A nanobody against the chemotaxis protein MotB

The target, bacterial MotB: MLEIQDQILFDSGRAEIRQEAQVLLQKVAGIIAEVPNQIVVEGHTDNVPINTAQFPSNWELSVSRAVRVVRFFSEQQKLPAKRFIASGHGEFQPVATNLTVAGRAQNRRVNIIISDLNFLDGETRQNE

The starting nanobody: EVQLVESGGGLVQPGGSLRLSCAASGRTDSVYKMGWYRQAPGKGRELVAGIDAADGRTGYADSVKGRFTISRDNAKNTLYLQMNSLRPEDTAVYYCAFLARMEEGGIPIQVLYWGQGTLVTVSS

In silico complex, binder last:
Amino acid sequence: MLEIQDQILFDSGRAEIRQEAQVLLQKVAGIIAEVPNQIVVEGHTDNVPINTAQFPSNWELSVSRAVRVVRFFSEQQKLPAKRFIASGHGEFQPVATNLTVAGRAQNRRVNIIISDLNFLDGETRQNE
Amino acid sequence: EVQLVESGGGLVQPGGSLRLSCAASGRTDSVYKMGWYRQAPGKGRELVAGIDAADGRTGYADSVKGRFTISRDNAKNTLYLQMNSLRPEDTAVYYCAFLARMEEGGIPIQVLYWGQGTLVTVSS
């Protein structure tokens, strides 16, 4: 599992990937290209509420950020979209306390997970 | 968007039973797989049971085969997990998950939606 803090990937309150982050994600794409696994991209937030037209809640923000990372891999790095699953957990999977600035910063993150071969779909892998 | 709410968790003695429910709302017509995951303290999230939306085919983790049953009620948009013969090692937060296909920007993307979780504690 690779954990990337949101401030590395995104400007505050945005889901577009910063240009500075693209070099990091290109390197990750190289690793993904070397393995056959499903890749899960998970978005996470802190507990500070959001309610905008684009993001009615932290659920929508977390999913949108995960989707944007998947689109970078599929569209710019030309990896097959079927290899990726985007998901968001909103604020409900904290890794640190939400009571401090530092803890909230740790909770605002995207995880990139090389998953096992039988994630939800139950398909038998033939290349083992 | 799909929103999922789990319920039915609680404290139960070893050998007991619980039935978890997962109520789904929003755009569920693109959902093609549904399942239950669990996460014990200090452990990773593991798949417990899954069901295919089209043909109803089910699958189970070896640790729960014969004890847990996944089912659904399409009319109510509700996924269930019947848990029998519970053991202390089944103690975890249980999450339902719905896997959907969406086409945004012309590329089909797989999106996995999660609920907030419901705690199951198996203790004497």

The site spans a MotB helix bearing V63, V67, V70, R71 and E75, a strand running from F84 to G88, and loops carrying H89, F92, Q93 and F119 to G122. The nanobody's CDR3 lies along the strand, where its Q110 and L112 form backbone hydrogen bonds with target A86. Framework residues meet the loops.

All structures here are models, and every effect on binding is a prediction drawn from them. Numbering is sequential along each chain, not by an antibody scheme. Edits are always in the nanobody, and each round is compared with the baseline, the best design so far.

In round 1, G59P/I107Q ranks better and becomes the baseline. In CDR3, Q107 keeps the isoleucine's packing on target E75 and adds backbone hydrogen bonds with target R71 and E75. A polar residue plausibly suits this charged patch. P59 in CDR2 only grazes target L120, while binder Y37 gains a hydrogen bond to that leucine's backbone. Either edit could be responsible.

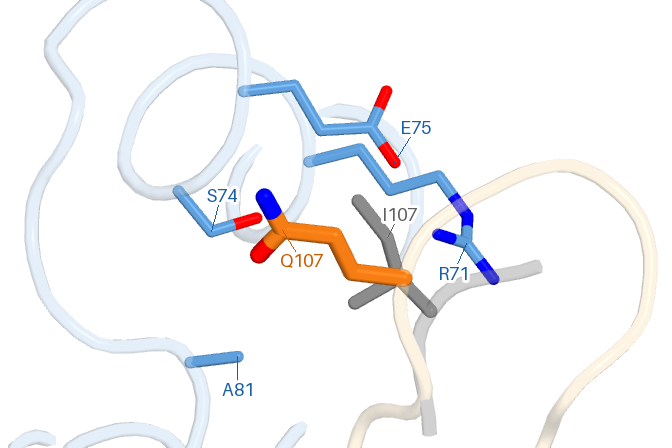
I107Q beside target R71, S74, E75 and A81, with the old side chain gray, the new one orange and target residues blue. Throughout, dashed lines are the polar contacts of just the one model drawn; only those that persist from model to model count as bonds in the text.

Round 2 tries K33Y/R57S/G106I/L112M, and predicted affinity falls sharply, with no reliable pose. In the baseline, K33 rests on target L120, R57 forms a salt bridge with target D121, and L112 lies against target I85 and F119. Serine cannot keep that charge pair, but several contacts are disturbed at once.

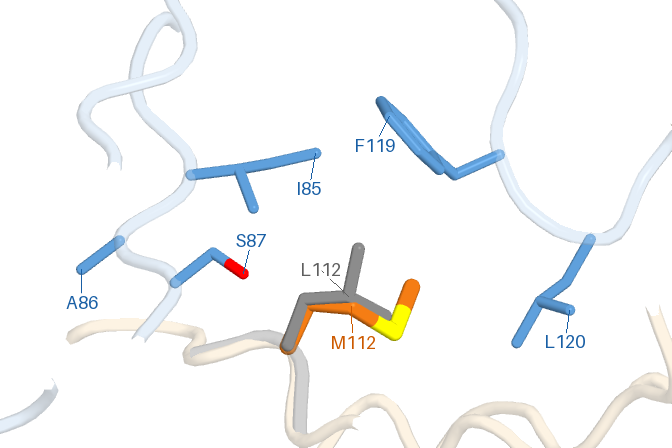
L112M, laid onto the baseline pose, near target I85, A86, S87 and F119.

M34Y/L112I, in round 3, ranks worse. Position 34 in CDR1 only brushes target L120 with either side chain. I112 still packs on target I85 and F119 but loses the backbone hydrogen bond with target S87. Branching next to the main chain may hinder its fit along the strand.

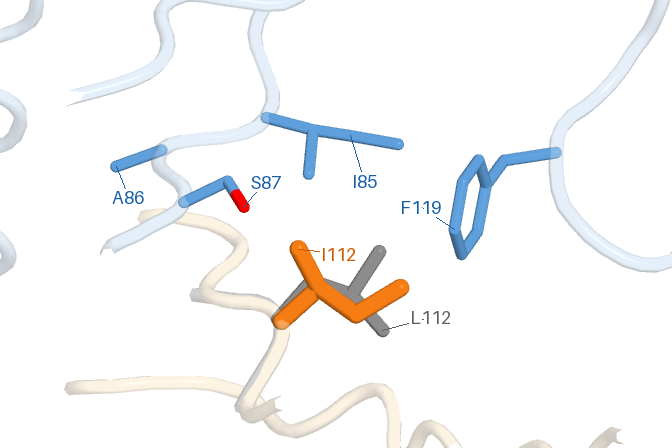
L112I with target I85, A86, S87 and F119.

Round 4, E104D/I109F, is expected to reduce affinity. D104 trades a backbone hydrogen bond with target R71 for a salt bridge. I109 touched target V67, V70 and R71, whereas phenylalanine keeps only V67, and binder M102 and Q107 also lose helix contacts. The flat ring may fit this surface less well than an aliphatic chain.

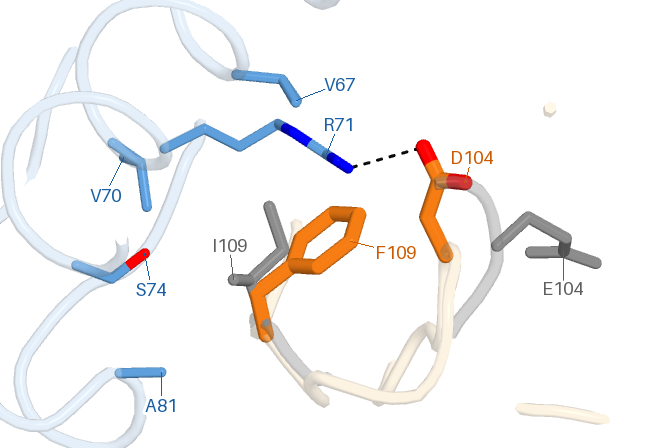
E104D/I109F against target V67, V70 and R71.

With M34V/R57Q/L99V/G105S in round 5, the design ranks far worse, and the model cannot place it with confidence. Neutral glutamine cannot replace R57's salt bridge to target D121. The other edited residues had only faint contacts, so they may matter through the nanobody's own shape.

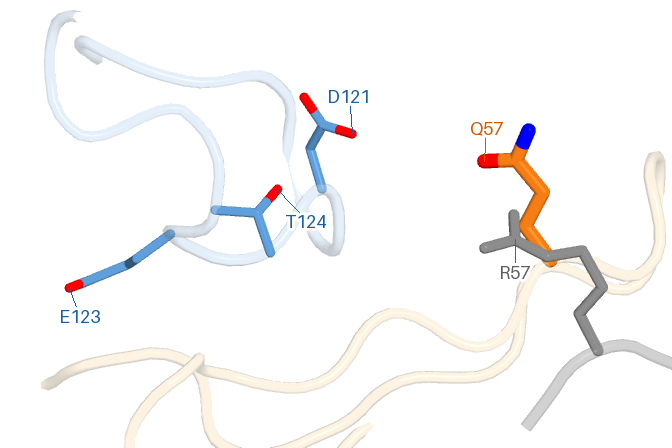
R57Q near target D121, E123 and T124.

Predicted affinity falls in round 6 with G35S/P108G. S35 in CDR1 gains packing on target F119, and G108 loses the proline's light touch on target A81. The pose shifts, breaking hydrogen bonds from binder Y37 to target L120 and from binder Q107 to target R71. Added bulk at 35 or a looser CDR3 could cause the move.

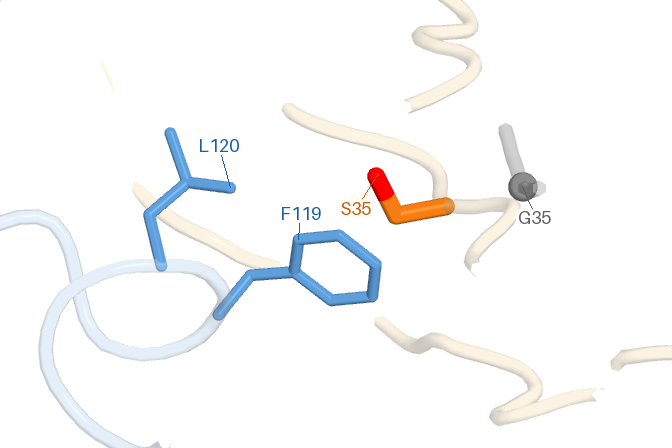
G35S beside target F119 and L120.

Round 7 brings L99I/V111I, which ranks worse. I99 now packs on target F119 and L120, and I111 reaches beyond target A86 to V63 and V67. Both CDR3 residues gain hydrophobic contact, so the contacts do not explain the result.

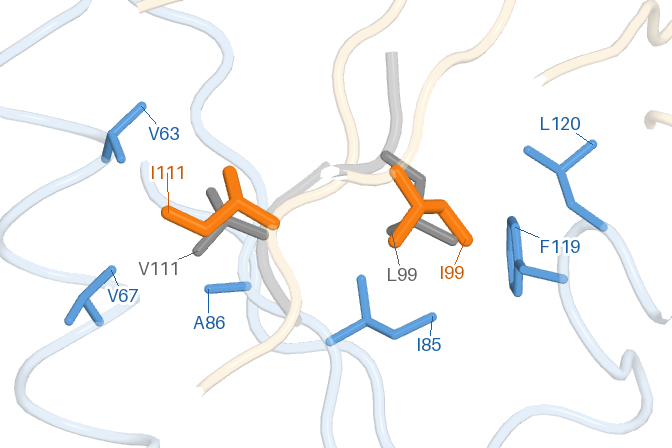
L99I/V111I among target V63, V67, I85, A86, F119 and L120.

In round 8, P59G/M102R/Q107L/Q110L is expected to reduce affinity greatly, and no dependable pose emerges. The clearest chemical loss is at Q110, whose amide hydrogen-bonds to the backbone of target K82 and F84, as leucine cannot. Both round 1 positions also change, as does M102, which lay on target V67.

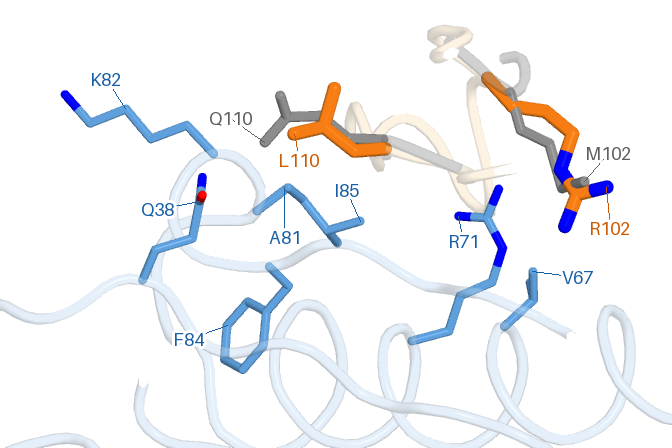
Q110L and M102R, laid onto the baseline pose, near target V67, R71, K82, F84 and I85.

V111S/L112N ranks far worse in round 9, leaving the placement uncertain. V111 packed on target A86, and L112 on target I85 and F119. Polar replacements probably cover these nonpolar surfaces poorly and cost more to strip of water.

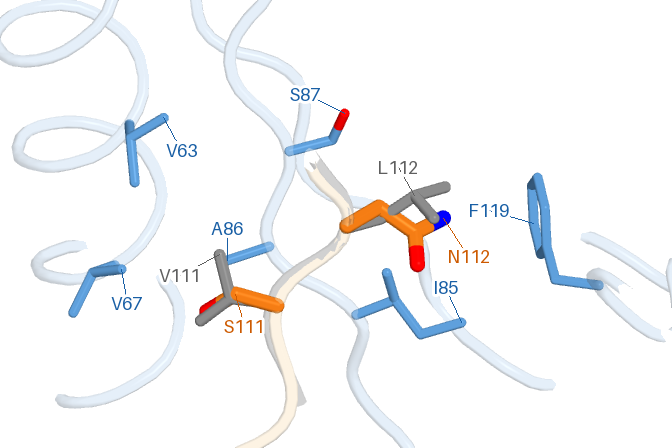
V111S/L112N, laid onto the baseline pose, near target I85, A86, S87 and F119.

For R57Q/Q107Y in round 10, predicted affinity falls. Q57 gives up the salt bridge to target D121 and finds no lasting partner. Y107 packs on target R71 and E75 but lacks the earlier backbone hydrogen bonds. New packing apparently does not repay the lost polar contacts.

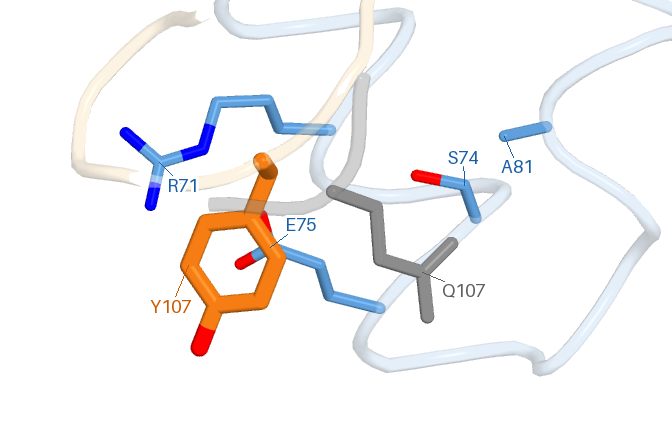
Q107Y beside target R71, S74 and E75.

Round 11 tests R57Y/M102Q/G106W/Q110L, which ranks far worse and yields no trustworthy pose. The charge at 57 and the amide at 110 are again removed, while a bulky tryptophan replaces a glycine close to target R71 and E75. Any of these could disrupt the fit.

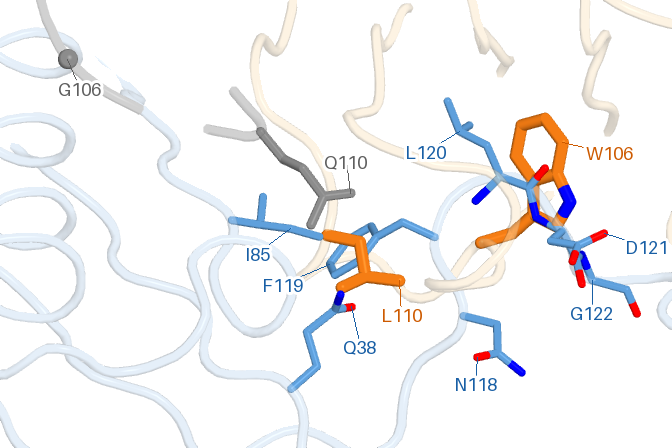
Q110L and G106W, laid onto the baseline pose, with target Q38, I85, F119 and L120.

D52R/E103D, in round 12, is expected to enhance affinity and is carried forward. Neither position has a steady target contact before or after, though binder P59 now packs on target D121. A more positive CDR2 might suit that acidic loop, but the contacts leave the gain largely unexplained.

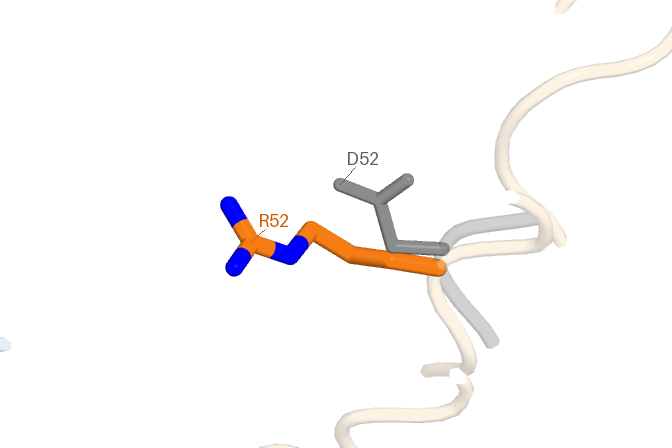
D52R, with no target residue close enough to be drawn.

Predicted affinity rises in round 13 with R101W/M102R/P108D/V111I, giving a new baseline. I111 packs on target V63, where valine met A86. W101 makes no steady contact, while R102 and D108 touch the target only lightly. Binder E104 gains packing on target V67, although it and Q107 lose backbone hydrogen bonds with target R71. V111I and M102R each appeared earlier in poorer designs, so their value may depend on the accompanying edits.

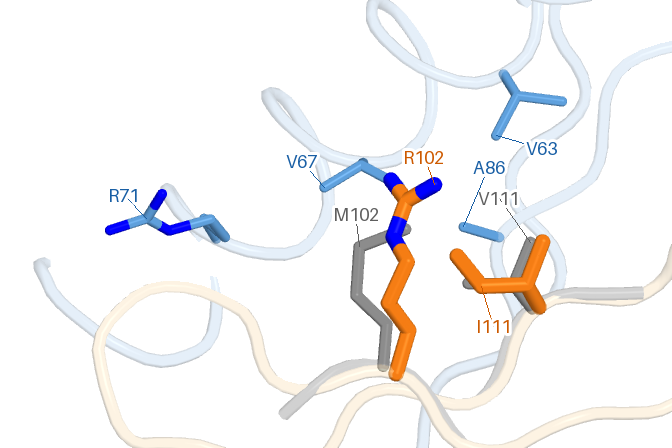
V111I and M102R near target V63, V67, R71 and A86.

Round 14, L112I/Y113N, ranks far worse. As in round 3, I112 packs on the target strand but loses the backbone hydrogen bond with S87. Position 113 has no steady contact either way, yet the framework loses its hold on target E60 and binder Y95 its bond to target Q93. The tyrosine may help support the nanobody's shape.

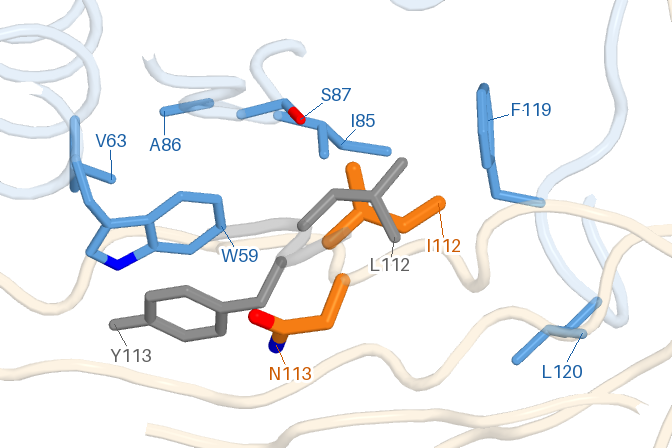
L112I/Y113N near target V63, I85, A86, S87 and F119.

R102M/E104Y/I109P/L112Y, in round 15, is expected to reduce affinity sharply, with no convincing pose. Tyrosine cannot keep the salt bridge that E104 now makes with target R71. Proline constrains the backbone where I109 packed on target V70 and R71, and Y112 may crowd target F119.

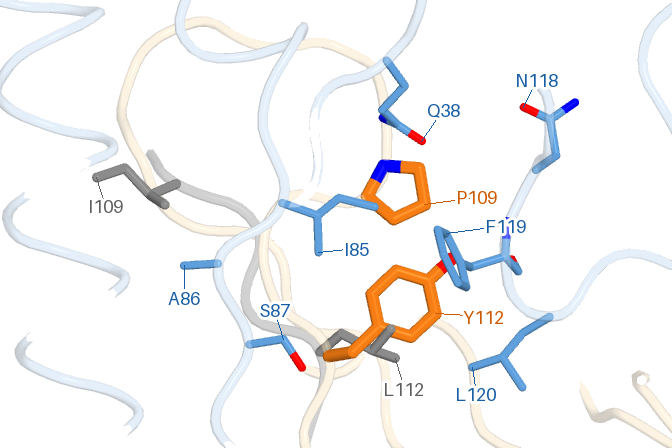
L112Y and I109P, laid onto the baseline pose, with target I85, A86, S87 and F119.

In round 16, E104Y/Q110T/I111A/Y113F ranks far worse, and its pose is unresolved. The charge facing target R71 is again lost. Threonine is probably too short to reproduce Q110's bonds to target K82 and F84, and alanine too small to reach target V63.

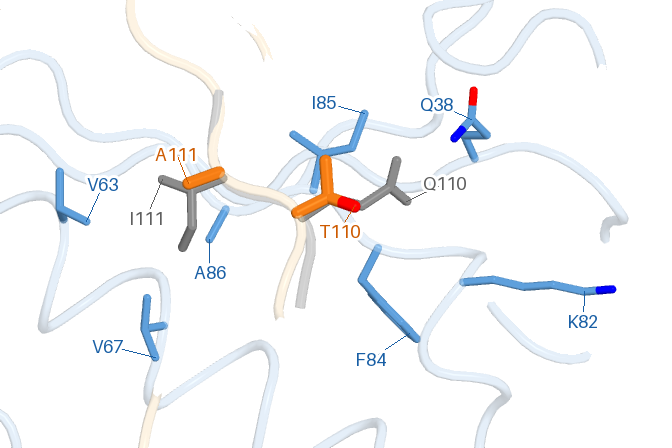
Q110T and I111A near target V63, K82, F84 and A86.

Predicted affinity drops steeply with K33Q/G35S in round 17, and the model settles on no clear pose. In this baseline, K33 hydrogen-bonds to the backbone of target F119, packs on target L120 and forms a salt bridge with target D121. Glutamine lacks the charge, although G35S, also present in the poorer round 6 design, may contribute.

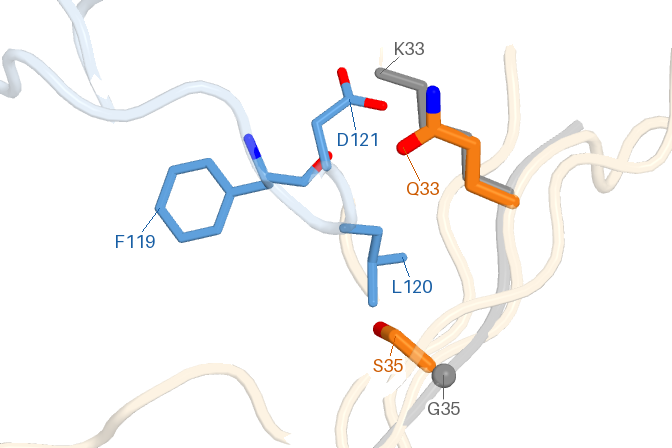
K33Q/G35S, laid onto the baseline pose, beside target F119, L120 and D121.

The best design overall comes from round 13 and carries D52R/G59P/R101W/M102R/E103D/I107Q/P108D/V111I. It ranks far better than the start, and its interface is predicted with confidence.

Its sequence: EVQLVESGGGLVQPGGSLRLSCAASGRTDSVYKMGWYRQAPGKGRELVAGIRAADGRTPYADSVKGRFTISRDNAKNTLYLQMNSLRPEDTAVYYCAFLAWRDEGGQDIQILYWGQGTLVTVSS

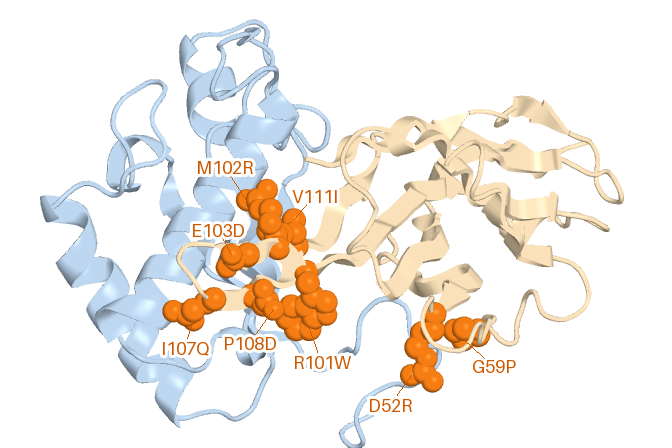
The final complex, with MotB pale blue, the nanobody pale orange and side chains that differ from the start as orange spheres.

Because edits always came in groups, preferences at single positions are inferences. The predictions favor a CDR3 paired with the target strand at A86, with glutamine at binder 110 to bond the backbone of target K82 and F84, and leucine at 112 against target F119. On the helix, they favor aliphatic side chains at binder 109 and 111 for target V70 and V63, an acid at 104 for target R71, and glutamine at 107 near target E75.

At target L120 and D121, the models favor positive charge, with lysine at binder 33 and arginine kept at 57, although R57's salt bridge is absent from the final interface. Binder Y37, Y95 and W114 add hydrogen bonds to target L120, Q93 and H89, respectively. The predictions argue against removing these charges or the amide at 110, replacing L112, putting a ring at 109, enlarging G35, or making 111 small or polar. Extra packing alone is no reliable sign of a better design.